Nanobody side chains at a cytochrome c interface

The target is a class I cytochrome c from Pseudomonadota.

Target sequence: MQTMNRFSFVFWLRSAALLLPMLAPFAQAQTVDAEAAEHLARKSHCTKCHAPARERTGPSLKTIAEKYRGRDDAVAVLVKHITTGPRIMIDDEEETHKTVRSEDEAQILNLVRFILSH

Starting nanobody: QGQLVESGGGLVQPGGSLRLSCADAGSTRRLGPRGWYRQAPGKERELVARIDVLRRTDYADFVKGRFTISRDNAKSTLYLQMNSLKPEDTAMYYCAKTELTPGPDDEIYWGQGTRVTVSA

Structure prediction before any mutation:
Amino acid sequence: MQTMNRFSFVFWLRSAALLLPMLAPFAQAQTVDAEAAEHLARKSHCTKCHAPARERTGPSLKTIAEKYRGRDDAVAVLVKHITTGPRIMIDDEEETHKTVRSEDEAQILNLVRFILSH
Amino acid sequence: QGQLVESGGGLVQPGGSLRLSCADAGSTRRLGPRGWYRQAPGKERELVARIDVLRRTDYADFVKGRFTISRDNAKSTLYLQMNSLKPEDTAMYYCAKTELTPGPDDEIYWGQGTRVTVSA
Repeated sequence: MQTMNRFSFVFWLRSAALLLPMLAPFAQAQTVDAEAAEHLARKSHCTKCHAPARERTGPSLKTIAEKYRGRDDAVAVLVKHITTGPRIMIDDEEETHKTVRSEDEAQILNLVRFILSH
Repeated sequence: QGQLVESGGGLVQPGGSLRLSCADAGSTRRLGPRGWYRQAPGKERELVARIDVLRRTDYADFVKGRFTISRDNAKSTLYLQMNSLKPEDTAMYYCAKTELTPGPDDEIYWGQGTRVTVSA
């Protein structure tokens, strides 16, 4: 006699579990279009000095990405570097860094994100 | 002759709202920060709001959530939504864009300004 209230409490507790804990964080869709980035890199002659993992005249994309890992300014710095033509040193001679061959901000940002994804 | 052209200023009562617009007729790339500045009579020009190419925003402390900067790249237009306006917001409002340079100093270009007057 008594314990009928236990079914009511159990039912109440199970009903309160209807409030779903949203355990799955929704990652924002921040996709890099690797094919478009590679096409722009070739069109812009980036691949003459930069390889994905191999050091050439310029650092590899992996080396660049590691240099900027965790920096809040990474995108801004790389955008400036590839769009303004800064003076750089190659084999003890000063040269103008090549600029990206696109006027499209989205294509430029995609390339920078592609570089940083290595 | 690329030029920044502001519009949307006017006379408004305290607590009112205005939306400022800035058209950029001559720019090919908008990779530097864009912003709104203001200058009240007898004061120096001061930052109101800035937005970068990633749409990250920076507001002056006096804004206190009352203003919102946004950009519409398809229309080449920068906006400032101004709510809960106060008499101390009375100023000339200027649009600015930053052109990136290869050197350490980027260049800032200004529009002609649009006047905002907040009075009873």

All structures here come from a model, and the effects on binding are predicted from them, not measured.

The first step changes the binder's CDR3 with L100G, and predicted binding is far weaker. In the starting design, L100 rests against target K80; with glycine, the model finds no reliable binding position. Losing the leucine probably removes useful packing and loosens the loop. The starting design remains the parent, the design on which further changes are made.

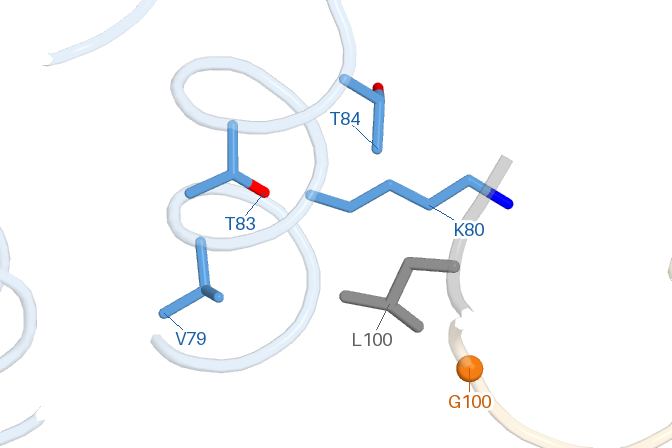
L100G laid onto the parent's pose, with the old side chain gray, the new residue orange and target V79, K80, T83 and T84 blue. Only one of the repeated predictions is pictured each time, with dashes for its possible hydrogen bonds; the text counts only contacts that most of the models share.

The next step pairs R30H in CDR1 with P102T in CDR3 and ranks far worse. In the parent, the R30 backbone hydrogen bonds to target E105, and P102 lies against target T84. The variant cannot be placed with confidence. Proline's rigid ring may help shape CDR3, but the two effects cannot be separated.

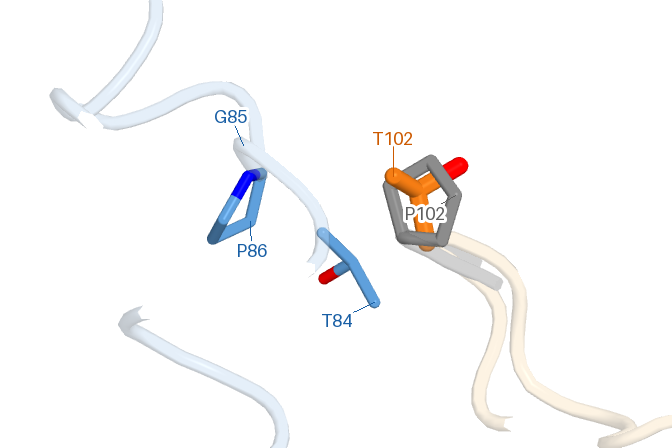
P102T beside target T84, G85 and P86.

Together, R30Q, R56I in CDR2 and D106S in CDR3 give a much poorer predicted binder. The parent's R30 uses its backbone at target E105, and R56 only grazes target D72, while D106 forms a salt bridge with target K80. Serine cannot supply that charge, which is one possible reason the variant has no dependable pose.

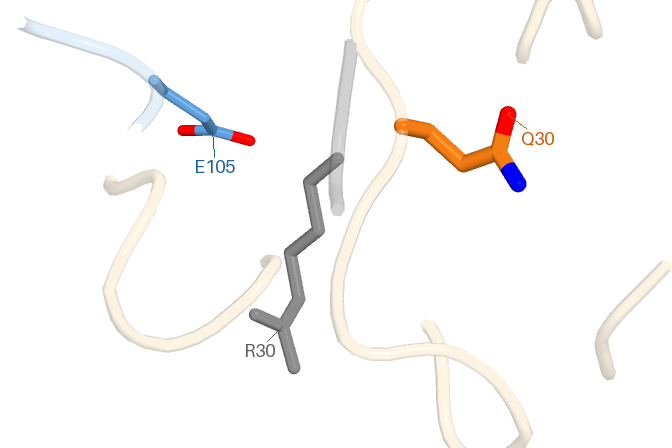
R30Q beside target E105.

The combination of L54F in CDR2 with P102G and D106I is predicted to be severely damaging. It enlarges a leucine lying against target V75 and L109, removes the proline at target T84, and takes away the charge paired with target K80. Any of these could explain why the model no longer settles on a complex.

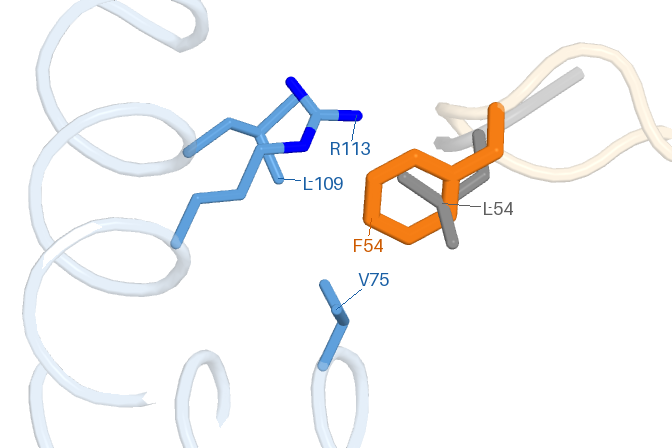
L54F laid onto the parent's pose, near target V75, L109 and R113.

With R29N alone, in CDR1, predicted binding is about the same. R29 packs against target E103, forms a salt bridge with it and hydrogen bonds to the backbone of target S102, whereas N29 holds no lasting contact. The arginine's interactions therefore seem dispensable in this parent. The change is not kept.

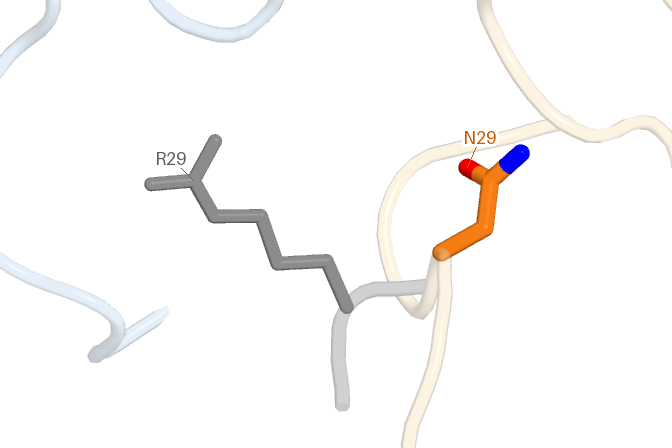
R29N with the old binder laid onto the new pose and no target residue near enough to draw.

Changing the CDR3 neighbours with P102L and G103Q makes the design far less likely to bind, by the model. P102 had met target T84, and the G103 backbone had hydrogen bonded to target K80. Proline and glycine often shape tight turns, so a distorted loop may explain the variant's uncertain placement.

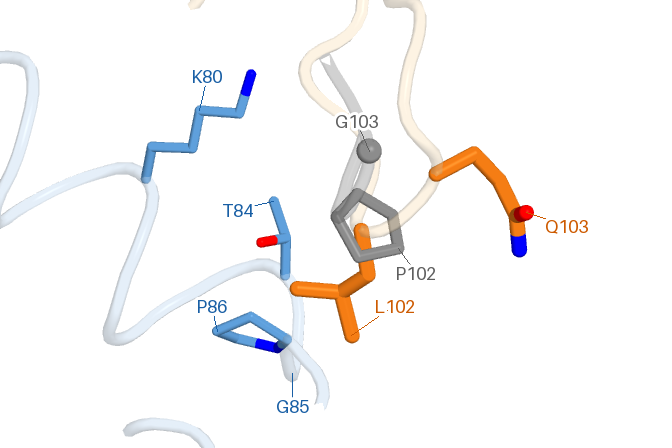
P102L and G103Q laid onto the parent's pose, near target K80, T84, G85 and P86.

V53I, in CDR2, ranks better. Valine touches target L109, and isoleucine, one carbon larger, keeps that contact while also reaching target E105. Binder L31 gains packing against target I108 as well. The extra carbon appears to fill spare room along this target helix. This design becomes the parent.

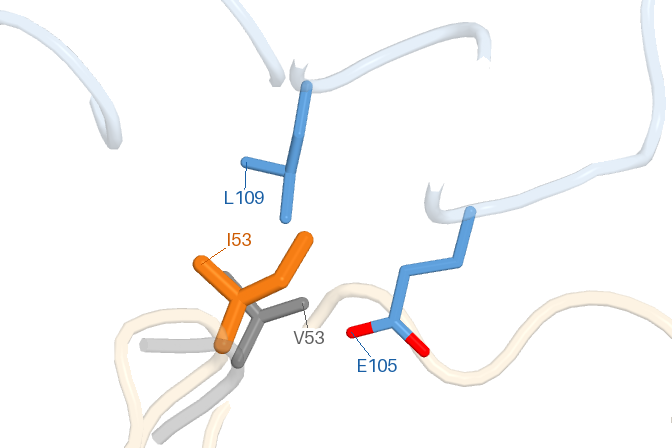
V53I beside target E105 and L109.

The step combining R56K, L100W and D106E leaves predicted binding far weaker. In the parent, R56 hydrogen bonds to the backbone of target D72, while L100 and D106 meet target K80 through packing and charge. The variant preserves every charge yet has no reliable pose, suggesting that size or reach matters at one or more of these positions.

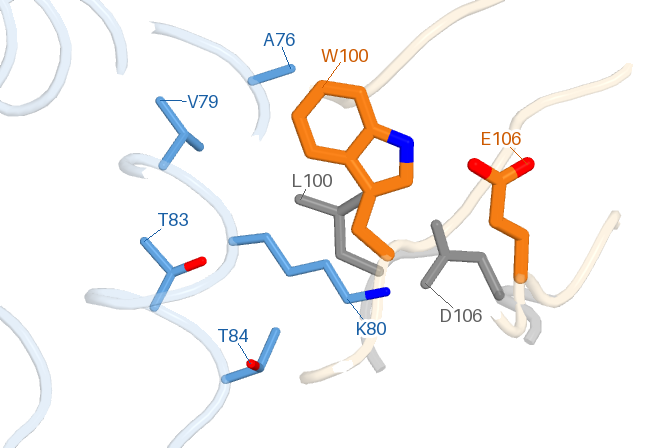
L100W and D106E laid onto the parent's pose, near target A76, V79, K80, T83 and T84.

I53F gives a poorer predicted binder. The ring retains target L109 and reaches target V75 and V79, but gives up isoleucine's contact with target E105. A branched aliphatic side chain seems to fit here better than an aromatic one, even when the ring finds hydrophobic neighbours. I53 stays.

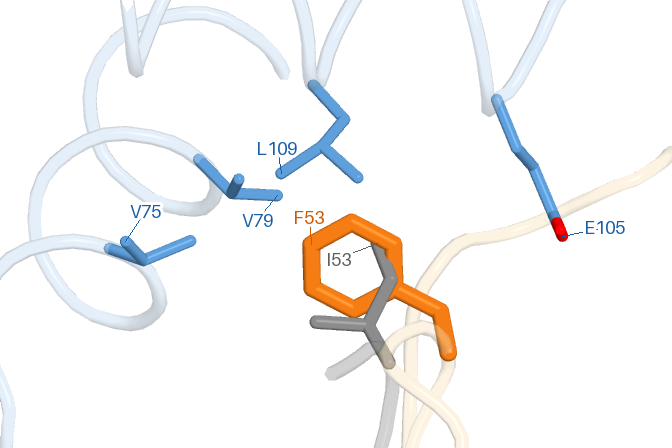
I53F among target V75, V79, E105 and L109.

L31P in CDR1, made with G103F, ranks far worse. L31 nestles among target V79, T83, E105 and I108, and G103 offers its backbone to target K80. Proline shortens the first side chain and constrains its backbone, while phenylalanine adds bulk to CDR3. Either might be why the model cannot seat the variant reliably.

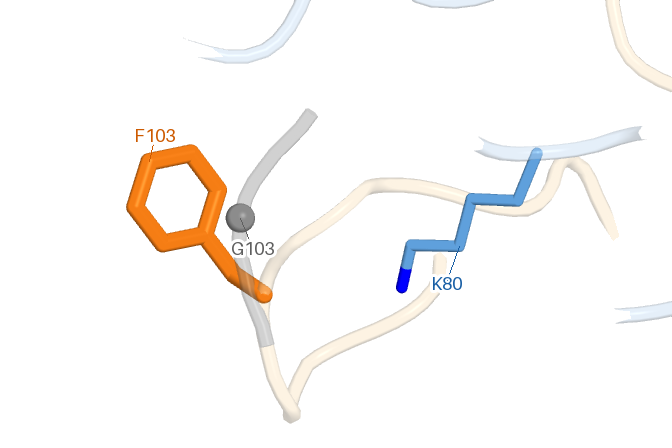
G103F laid onto the parent's pose, near target K80.

The step with L54V, G103D and P104E is predicted to be strongly damaging. In the parent, L54 touches target V75, the G103 backbone bonds to target K80, and P104 in CDR3 just brushes that lysine. No convincing complex emerges. Replacing a glycine and a proline with adjacent acids may disturb the loop, though no change is isolated.

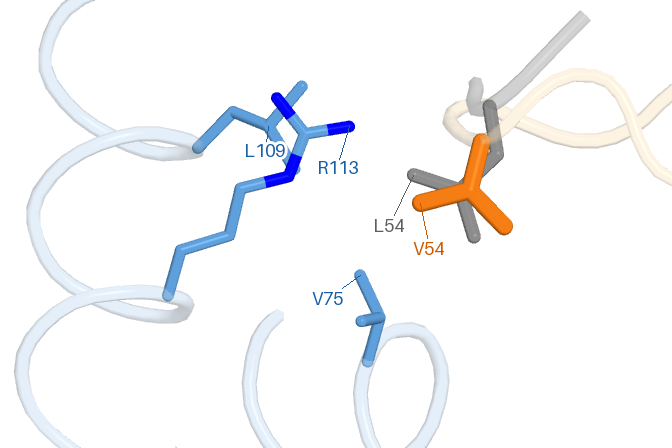
L54V near target V75, L109 and R113.

With R30F and R34K, both in CDR1, predicted binding is stronger. R30 only skims target E105, and F30, R34 and K34 have no persistent target contact. Elsewhere, the backbone of binder T101 gains a hydrogen bond to target K80, while binder L31 loses target I108. Contacts at the changed positions do not explain the gain. Both changes are carried forward.

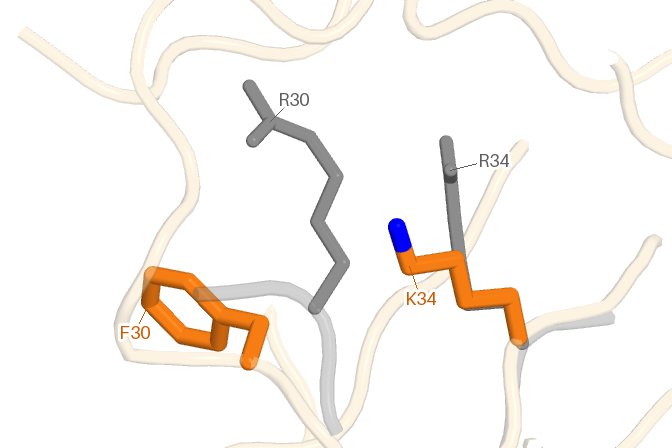
R30F and R34K, with no target residue near enough to draw.

Pairing L54V with E99K in CDR3 yields a better predicted binder. The smaller V54 keeps target V75 but loses target L109, and neither E99 nor K99 steadily touches the target. The contacts offer no clear reason for the gain, and neither change can take sole credit. Valine is evidently acceptable here, hinting that its earlier result owed more to the accompanying changes or the earlier parent. This variant is the new parent.

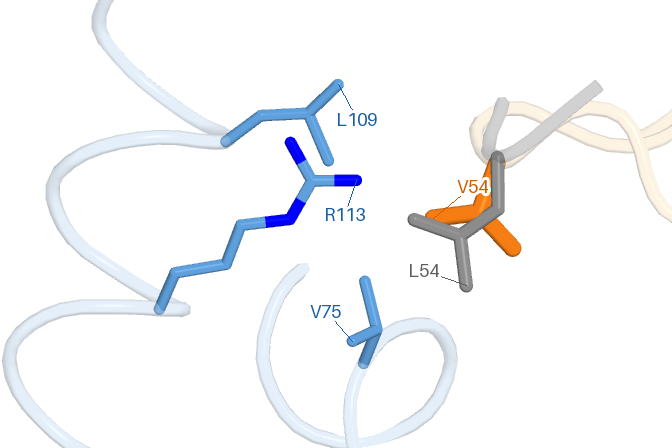
L54V beside target V75, L109 and R113.

R29N, tried alone on this parent, ranks far worse. R29 loses its packing and salt bridge with target E103, the binder shifts, and N29 ends up only grazing target D72 and A76. Binder P102 also loses contact with target P86. A change predicted to be tolerated in one parent can thus be costly in another.

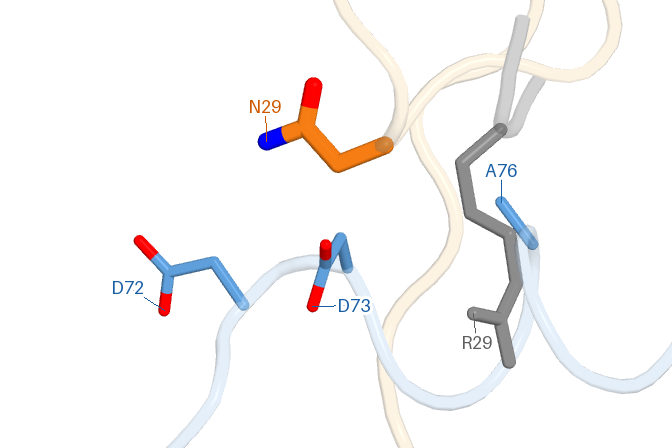
R29N with the old binder laid onto the new pose, near target D72, D73 and A76.

R29N together with R55S in CDR2 and G103D is predicted to be advantageous. Here N29 replaces the arginine's salt bridge with a hydrogen bond to the backbone of target E103. D103 preserves the backbone bond to target K80, and binder position 55 has no stable contact before or after. Binder I53 and L100 both gain packing against target V79. Since R29N alone ranks far worse on the same parent, one or both companions appear to compensate, perhaps by changing how the loops sit. All three pass into the parent.

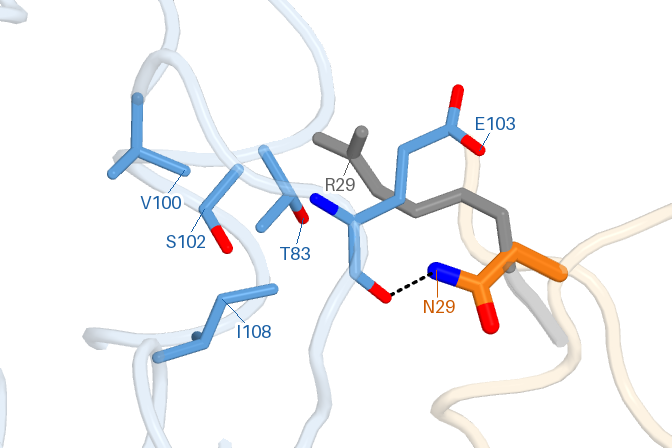
R29N near target T83, V100, S102, E103 and I108.

N29K with D103E is less likely to bind, by the model. K29 restores packing and a salt bridge with target E103, and the binder's new E103 keeps the backbone bond to target K80. However, binder framework residue N73 loses its hydrogen bond to target E105, and L100 loses target V79. These losses may outweigh the recovered charge pair, and the parent is retained.

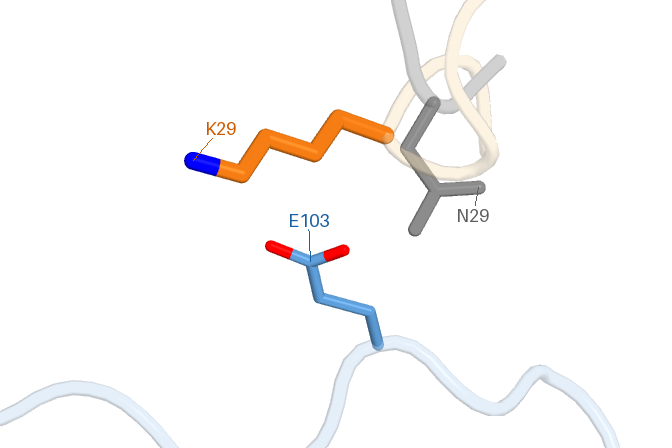
N29K beside target E103.

The best design overall carries R29N, R30F, R34K, V53I, L54V, R55S, E99K and G103D. It ranks far better than the start, and its interface is modelled with confidence.

Final nanobody: QGQLVESGGGLVQPGGSLRLSCADAGSTNFLGPKGWYRQAPGKERELVARIDIVSRTDYADFVKGRFTISRDNAKSTLYLQMNSLKPEDTAMYYCAKTKLTPDPDDEIYWGQGTRVTVSA

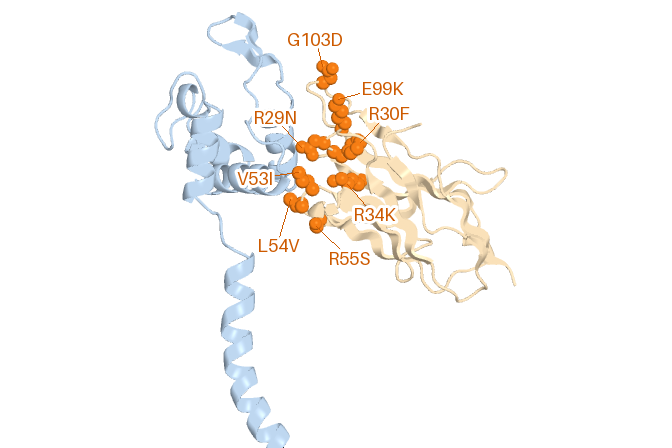
The whole final complex, with the target pale blue, the binder pale orange and side chains that differ from the start as orange spheres.

The predictions favor aliphatic side chains against this target's helices: binder L31 on target V79, T83 and E105, I53 on V79, E105 and L109, V54 on V75, and L100 on V79 and K80. At binder position 53, isoleucine ranks above both valine and phenylalanine. Binder P102 extends the packing to target T84 and P86.

Around that core, the favored design supplies polar partners. Target K80 takes a salt bridge from binder D106 and a hydrogen bond from the backbone of binder D103. Target E105 forms a salt bridge with binder framework R71 and a hydrogen bond with N73. Binder N29 and R56 bond to the target backbone at E103 and D72, respectively.

The predictions argue against glycine at binder position 100 and phenylalanine at 53. They also suggest caution in replacing binder L31, P102 or D106, although that evidence comes only from combined changes. A salt bridge from binder position 29 is not required for a favorable prediction, but the effect of asparagine there depends on the rest of the nanobody, so it should be judged afresh in each parent.